User: The target is bacterial cyclic pyranopterin monophosphate synthase.

Target sequence: MRPRSGAAQSRPRPASPGIRLRAASATSTTPWWDRRSPVAVDEPRPNLTHLDASGRPRMVDVGEKPETDRTATASGSIHMAAATLRAVRSHAIAKGDVLAVAQTAAIMAAKRTWELVPMCHPLLLSGIHADFIDDGATMLTLSVTVRTRGRTGVEMEALTAVSVGLLTVYDMCKAIDRGMTIGNVRLDVKEGGQSGTWRRDAAP

Starting nanobody sequence: QLQLVESGGGLVQAGGSMRLSCAASGTTSDHYIGWHRQAPGKQRELVAKIEDDGLEYDDSVKGRFTISRDNTKNTVYLQMNSLKVEDTAVYYCAAAAFIGRLRIYWGQGTQVTVSS

The two are predicted to dock like this:
């Protein structure tokens, strides 16, 4: 349906794209595909590194895979001076509310991942959730969960969202702390699809 | 809900040693595992943390305290040596976990009293 293009019918495909559940709960008592979260989705755009026979961008064909509910959670950290973290927490950064702006940037980046990561499909995302935690001292951690109902996973969307969110923290705070370091950007949990659930090992 | 239960606190003479334990009721994340303390009349402060296998200590405890963990038991430890009266505080365990979403969880605290 869809397709648009994408269409996704089996084959062969002409160029043009080109060718269609809310989970709100973070608790373990509801199915991972629970549709309680509000969903905002963007129209898909072509992957810039993939070209059709006419030289126009196109996506790798995934039309033969089953649609499933899929989630991914990624995280990363930014290390800063203690005074910088205090300024962030007390809303004393001149460019504005650091955490709110970074959260928005992470959400926008998840939606635009296919423009940035050459082999990623454009996806209709059903939910994006960004959370910050801190150690009360020098470390701020961003965790982003992305959900979709589709034929491919959202690991790259989650990872990209974290990366851009942390770059936004850096950009907003760099006037008072150029020594901040971003690190530990990684996948934590992936659910759904034929490969099932993967969780980063919290080793026995 | 993740529950963290500290144990091992009590009374100790200055120069002595003590080991605190923190047992978690479930799987924790490695995003944050740490010990904090709150001395009478003071704010809670970070004592020691484990972050992606790195160890960090407050300057006041470096060389005297060692944080460690046993992932097979979901337990975090704080070995405290050469204790000083200034180390007297309620000690809290903190750990991150994914229970739906990433959050920091705190224990109820264990009192450590160092007598001269």
């Amino acid at each position: 349906m869809r397709p648009r293009s994408g269409a996704a019918q089996s084959r062969p495909r002409p160029a043009s794209p080109g060718i269609r559940l809310r989970a709100a709960s973070a608790t373990s008592t509801t199915p991972w595909w629970d549709r309680r979260s509000p969903v905002a989705v963007d129209e898909p755009r072509p992957n810039l590194t993939h070209l059709d026979a006419s030289g126009r961008p196109r996506m790798v064909d995934v039309g033969e895979k089953p649609e499933t509910d899929r989630t991914a959670t990624a995280s990363g950290s930014i290390h800063m001076a203690a005074a910088t973290l205090r300024a962030v927490r007390s809303h004393a950064i001149a460019k504005g509310d650091v955490l709110a702006v970074a959260q928005t940037a992470a959400i926008m980046a998840a939606k635009r991942t296919w423009e940035l990561v050459p082999m990623c499909h454009p996806l209709l995302l059903s939910g994006i959730h960004a959370d910050f935690i801190d150690d009360g001292a020098t470390m701020l951690t961003l965790s982003v969960t992305v959900r979709t109902r589709g034929r491919t996973g959202v690991e790259m969307e989650a990872l990209t969202a974290v990366s851009v969110g942390l770059l936004t923290v850096y950009d907003m705070c760099k006037a008072i702390d150029r020594g901040m370091t971003i690190g530990n950007v990684r996948l934590d949990v992936k659910e759904g699809g034929q490969s099932g659930t993967w969780r980063r090992d919290a080793a026995p | 809900q993740l529950q963290l239960v500290e144990s091992g606190g009590g009374l100790v003479q200055a120069g002595g040693s003590m080991r605190l334990s923190c047992a978690a009721s479930g799987t924790t994340s490695d995003h944050y595992i740490g010990w904090h303390r709150q001395a009478p009349g003071k704010q809670r402060e970070l004592v020691a943390k484990i972050e992606d296998d790195g160890l960090e200590y407050d300057d006041s405890v470096k060389g005297r305290f060692t944080i460690s963990r046993d992932n097979t038991k979901n337990t975090v430890y704080l070995q405290m040596n050469s204790l000083k009266v200034e180390d007297t505080a309620v000690y809290y365990c903190a750990a991150a976990a994914f229970i739906g979403r990433l959050r920091i969880y705190w224990g109820q605290g264990t009192q450590v009293t160092v007598s001269s």

Expert: All structures and binding effects discussed here are predicted, and none is measured.

User: The first candidate is E51→D in the binder's CDR2. E51 hydrogen-bonds to target H79 and rests against target M139. What does this do to the interaction?

Expert: It is predicted to loosen it, so the starting design remains the template. The candidate has no dependable modelled position on the target. Aspartate keeps the charge but is a carbon shorter, and in this template it may fall short of those partners.

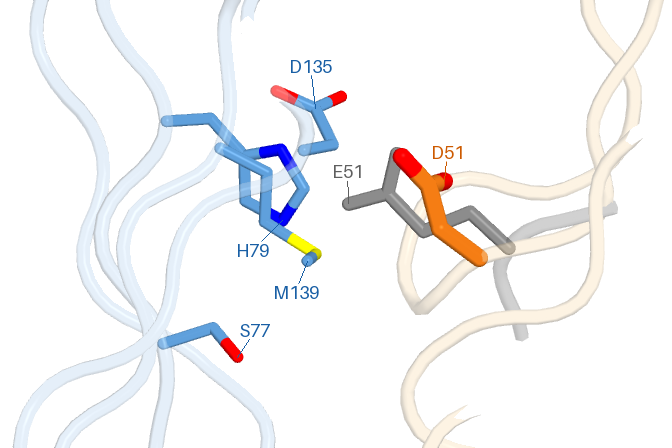
E51→D, with the old side chain in gray, the new one in orange, and target S77, H79, D135 and M139 in blue. Dashes in these pictures mark polar contacts in a single prediction; the text counts only contacts that most of the models share.

User: Binder D30, in CDR1, forms a salt bridge with target R186. Does D30→Y disrupt association?

Expert: No, predicted association is greatly promoted, and this becomes the template. Y30 makes a backbone hydrogen bond to R186, and the binder shifts. Its S29 now meets target D201, H31 meets target G76, and E56 hydrogen-bonds to target T138, while some packing disappears, including E51 against target M139. A backbone bond does not require tyrosine, so the benefit may come from the overall repositioning.

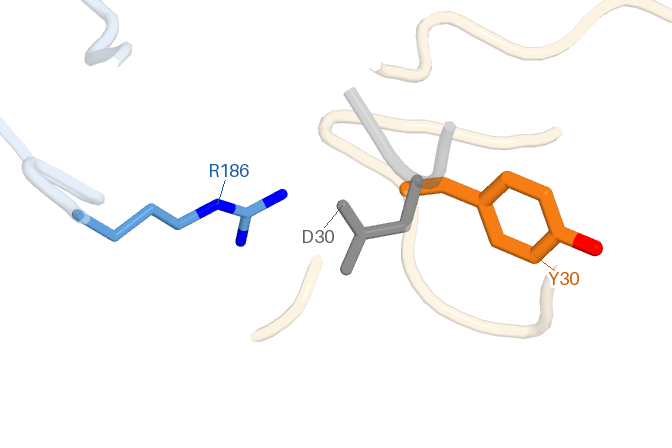
D30→Y beside target R186.

User: Binder I104, in CDR3, lies against target I133. With I104→M, would the complex be more or less stable?

Expert: Less stable, by prediction, so I104 stays. Methionine still touches I133, and a shift brings binder H36 against target D135. These contacts do not explain the decline, though a flexible chain may fit less snugly than branched isoleucine.

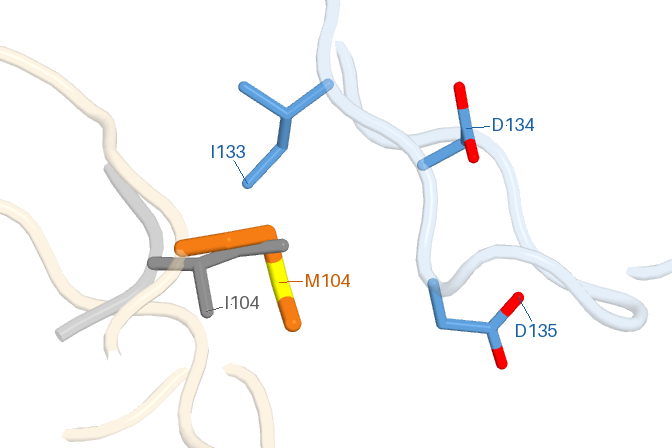
I104→M near target I133, D134 and D135.

User: What do G26→M and I104→V together do to the interaction? G26, in CDR1, only grazes target A203, and I104 contacts target I133.

Expert: They loosen the predicted interaction sharply and are not kept. No reliable binding arrangement emerges. Replacing glycine could restrict the loop's shape, and valine offers less hydrophobic surface, but the effects cannot be separated.

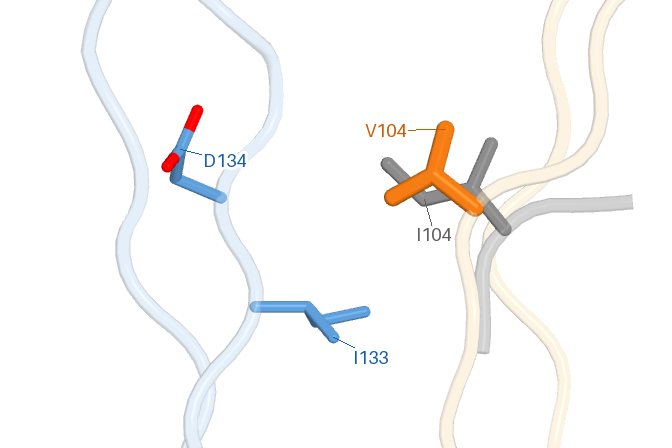
I104→V with target I133 and D134.

User: Binder K49, in CDR2, makes a salt bridge with target D135. Does K49→N disrupt association?

Expert: Yes, severely in the prediction, so the template keeps K49. The candidate cannot be placed with confidence. Asparagine is short and neutral, which suggests that this acidic target loop needs the reach and positive charge of lysine.

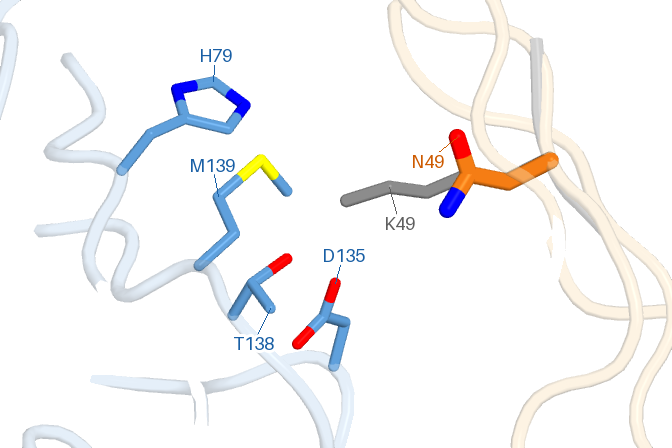
K49→N overlaid on the template's pose, with target H79, D135, T138 and M139.

User: Binder Y32, in CDR1, sits against target D135 and M139. Would Y32→K make the complex more or less stable?

Expert: Far less stable, as computed, and Y32 stays. The new contacts are too uncertain to describe. A lysine near D135 might look attractive, but it probably cannot replace the broad ring surface lying against M139.

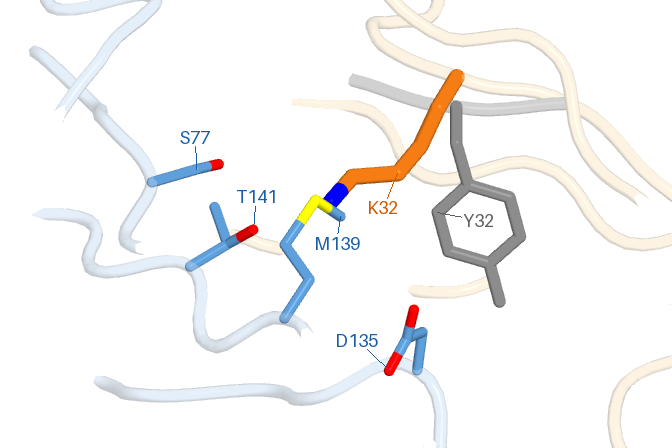
Y32→K superimposed on the template's pose, near target S77, D135, M139 and T141.

User: In CDR1, Y30 has its backbone bond to target R186. H31 hydrogen-bonds to target S75 and S77 and nestles against target S75, G76, T141 and R186. How do Y30→L and H31→V affect the interaction?

Expert: They are expected to weaken it greatly, and both are dropped. The binder finds no convincing placement. Neither new side chain can form hydrogen bonds, a plausible problem beside the serines, but this pair does not show which mutation is responsible.

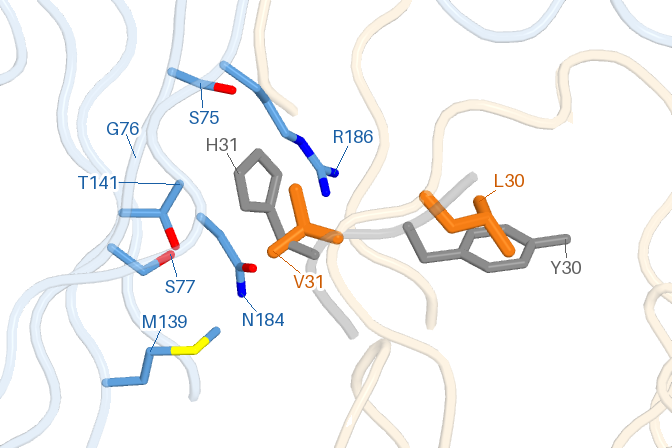
Y30→L and H31→V laid onto the template's pose, with target S75, S77, T141 and R186 among the neighbors.

User: Does H31→L alone disrupt association? It replaces the same histidine that bonds to target S75 and S77.

Expert: Yes, predicted association is badly disrupted, so H31 stays. Again there is no trustworthy bound structure, and here the loss traces to one position. Leucine has similar bulk, so the polar surface of these target strands probably needs histidine's flat ring and hydrogen-bonding nitrogens.

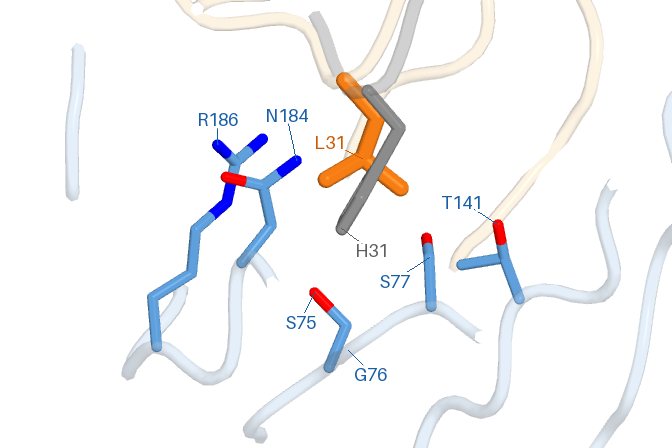
H31→L placed on the template's pose, among target S75, G76, S77, T141, N184 and R186.

User: Binder T27, in CDR1, hydrogen-bonds to both the backbone and side chain of target D201. Would the complex be more or less stable with T27→N?

Expert: Much less stable in the prediction, and the template is unchanged. The binding geometry is unresolved. Asparagine can also form hydrogen bonds, so polarity alone seems insufficient, and its shape may suit this spot poorly.

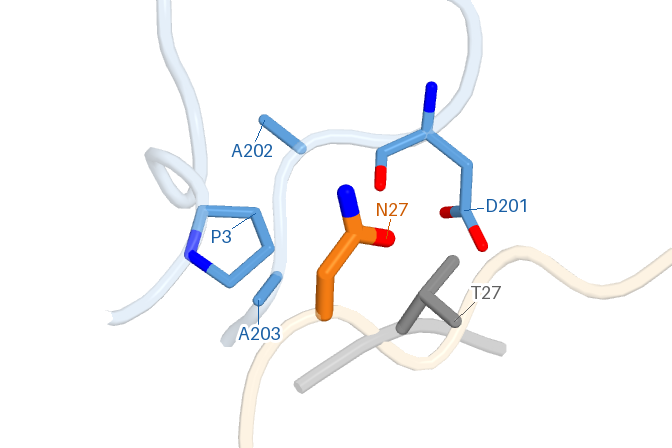
T27→N overlaid on the template's pose, near target P3, D201, A202 and A203.

User: What does E51→D do to the interaction in the current template, which carries Y30? Here E51 touches and hydrogen-bonds to target H79.

Expert: It tightens the predicted interaction and joins the template. D51 still touches H79, without the hydrogen bond. As the binder shifts, its D52 settles against target N184, D53 against target H79 and E56 against target T138. D52 loses a salt bridge to target R186, and I104 leaves target I133.

The same mutation is unfavorable in the starting design, so its effect depends on position 30. Perhaps the shorter side chain fits only once Y30 has repositioned the binder.

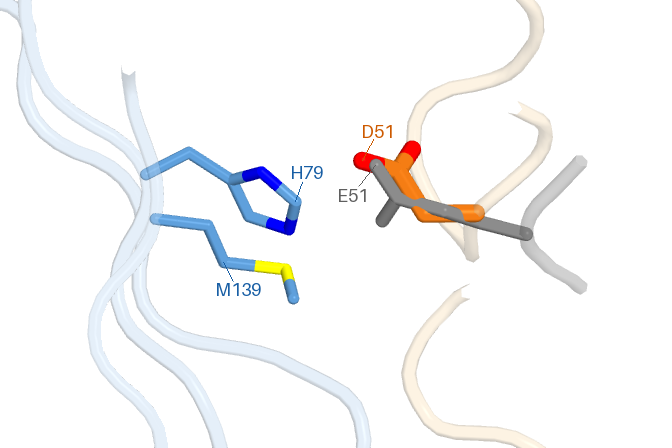
E51→D beside target H79 and M139.

User: Binder T27 now only brushes target D201, while E56, in CDR2, touches and hydrogen-bonds to target T138. Do T27→Y and E56→Y disrupt association?

Expert: No, they strongly promote it in the model, and both enter the template. Y27 lies against D201, and Y56 covers target A137 and T138. With another shift, binder T28 hydrogen-bonds to D201, S29 bonds to target R186 through the backbone instead, and framework L46 reaches target D135, while F98 leaves target V189. The rings plausibly add packing against the target's loops, but neither can be credited alone.

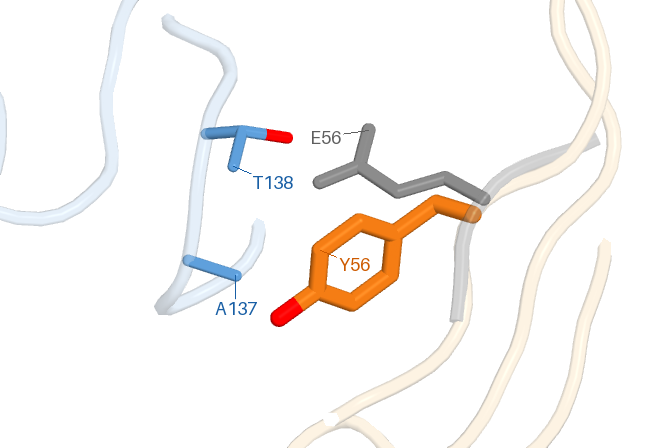
E56→Y with target A137 and T138.

User: Binder T28 hydrogen-bonds to target D201, and H31 now does so to target S75, S77, N184 and R186. Would T28→S with H31→D leave the complex more or less stable?

Expert: Far less stable, by prediction, so neither is kept. No credible docked arrangement results. Aspartate is polar but lacks the ring, and the result is consistent with the sensitivity seen for H31→L. Removing threonine's methyl group could also contribute.

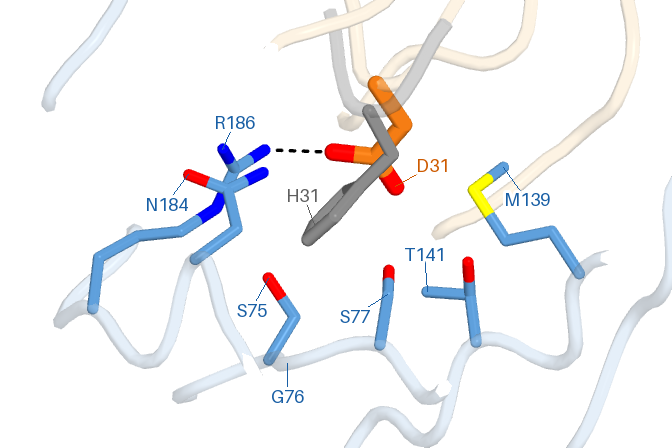
H31→D among target residues including S75, S77, N184 and R186.

User: Binder D51 touches target H79, and L102, in CDR3, lies across target F132, I133, T141, L142 and S143. What do D51→N and L102→G do to the interaction?

Expert: They are predicted to loosen it drastically, and the template stands. The candidate's contacts cannot be assigned reliably. Glycine removes the hydrophobic side chain covering those strands, a likely cost, although the lost charge at position 51 may matter too.

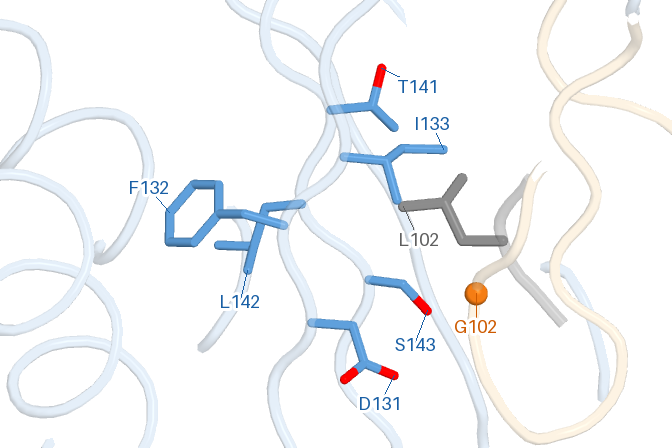
L102→G facing target D131, F132, I133, T141, L142 and S143.

User: In CDR2, D52 hydrogen-bonds to target H79 and touches target N184, while D53 leans on H79. Do D52→S and D53→R disrupt association?

Expert: No, predicted association is essentially unaffected, and the template stays as it is. S52 only skims H79 and N184, while R53 keeps the contact with H79. Neither negative charge appears essential.

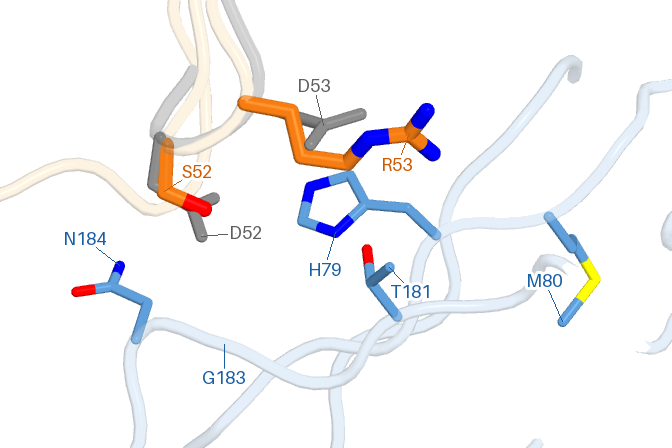
D52→S and D53→R near target H79, M80, T181, G183 and N184.

User: Binder Y27 rests on target D201, and D52 contacts target H79 and N184. With Y27→T and D52→T, would the complex be more or less stable?

Expert: Less stable, as modelled, so both are set aside. T27 touches and hydrogen-bonds to D201, and T52 touches N184. Binder D51 and D53 gain hydrogen bonds to H79, but those from S29 to target D201 and K49 to target T138 disappear. Since position 52 accepts serine in the previous pair, losing the tyrosine ring is the likelier cause, though it is not isolated.

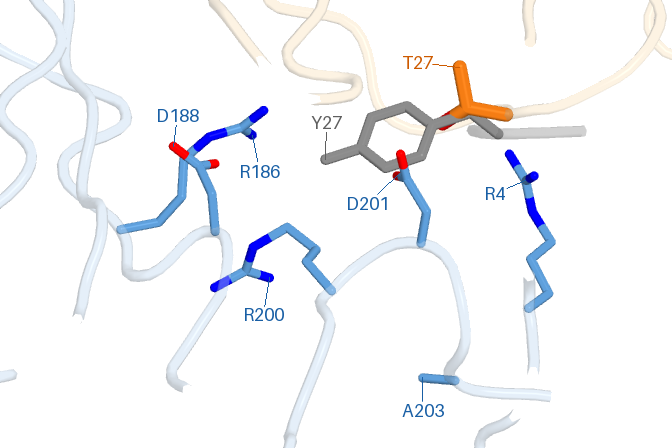
Y27→T with target residues including R186, R200 and D201.

User: Binder S29 hydrogen-bonds to target R186 and D201 and touches target R200. Y30 now has only glancing contact with target N184 and R186. What do S29→Y and Y30→F do to the interaction?

Expert: They loosen it greatly in the prediction and are not carried forward. Y29 lies against R186, R200 and D201 and hydrogen-bonds to R186, but serine's backbone bonds and its bonding to D201 are gone. F30 just brushes R186. The binder shifts, and H31 loses its packing against target N184. Bulk at position 29 may displace CDR1, though the missing hydroxyl at 30 could share the blame.

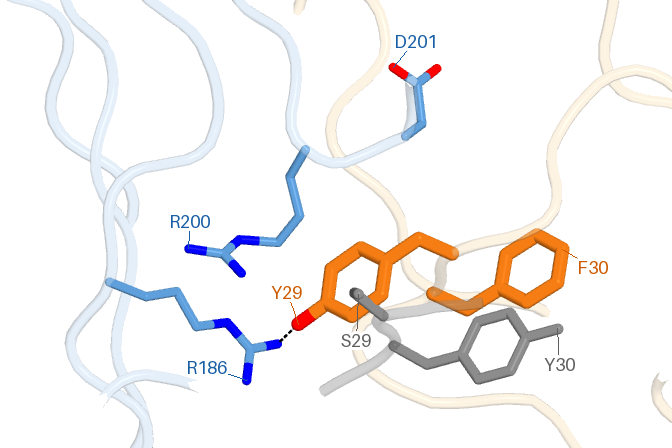
S29→Y and Y30→F beside target R186, R200 and D201.

User: Binder F98, in CDR3, contacts target T73 and D188. Does F98→V disrupt association?

Expert: No, computed association is about the same, and the template keeps F98. Valine retains D188 but loses T73. In the shifted pose, binder R101 gains a salt bridge to target D131, and K49 loses its hydrogen bond to target T138. Either the ring contributes little or these changes offset each other.

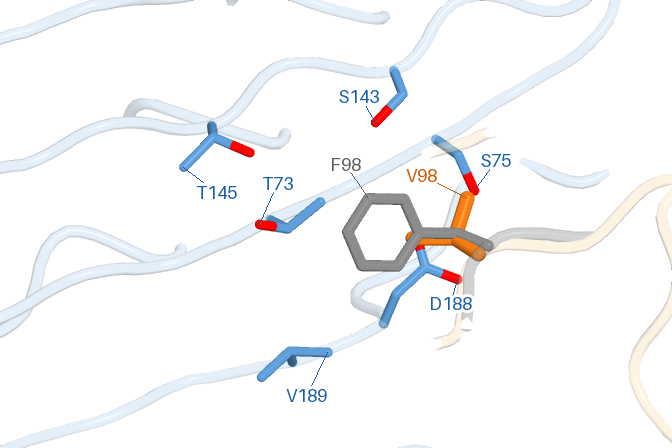
F98→V with target residues including T73, D188 and V189.

User: Would D52→S with D53→V make the complex more or less stable? Both aspartates contact target H79, and D52 also meets target N184.

Expert: About equally stable, by prediction, so neither is adopted. S52 touches N184 and V53 touches H79, while binder D51 loses its packing there. Acidic, basic and hydrophobic residues at position 53 all reach H79, suggesting an undemanding contact.

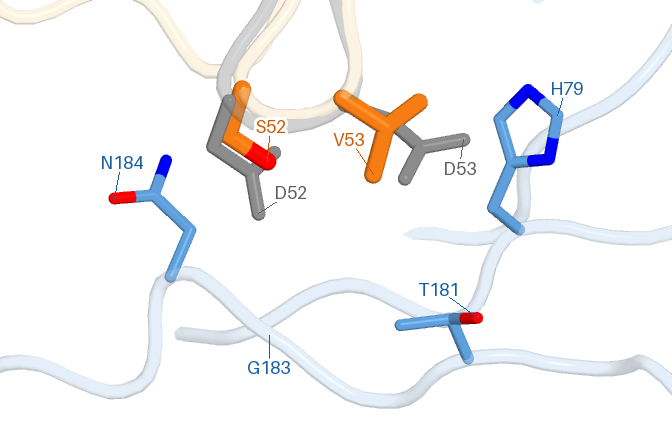
D52→S and D53→V near target H79, T181, G183 and N184.

User: Which candidate ranks best overall?

Expert: The template carrying T27→Y, D30→Y, E51→D and E56→Y. It is predicted to bind far better than the start, with a confidently modelled interface.

Its sequence: QLQLVESGGGLVQAGGSMRLSCAASGYTSYHYIGWHRQAPGKQRELVAKIDDDGLYYDDSVKGRFTISRDNTKNTVYLQMNSLKVEDTAVYYCAAAAFIGRLRIYWGQGTQVTVSS

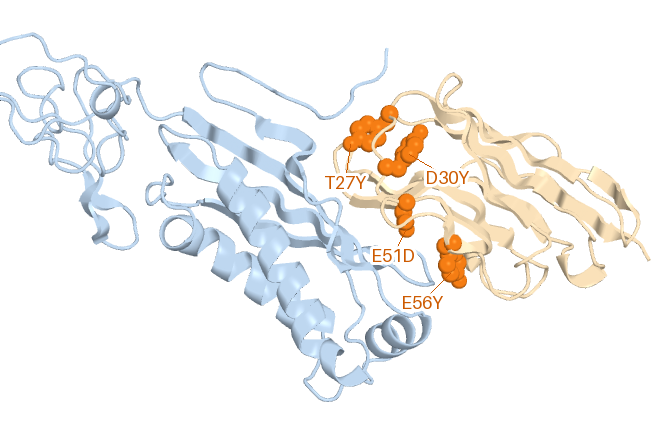
The whole final complex, with the target in pale blue, the binder in pale orange and side chains that differ from the start as orange spheres.

User: What does this target want from a binder?

Expert: In CDR1, the predictions favor histidine at 31 against target S75 and S77, and tyrosine at 32 against target D135 and M139. They also favor tyrosine at 30, apparently for positioning, and small polar residues at 28 and 29 that bond to target D201.

Elsewhere they favor lysine at 49 opposite target D135, and aspartate at 51 once Y30 is present. Tyrosines at 27 and 56 against the target's loops, and leucine at 102 across its strands, are supported only by paired mutations. Binder positions 52, 53 and 98 appear more permissive.

The predictions argue against replacing the rings at 31 and 32, putting asparagine at 27 or 49, or using methionine at 104. Less certainly, they also disfavor bulk at 29 and glycine at 102.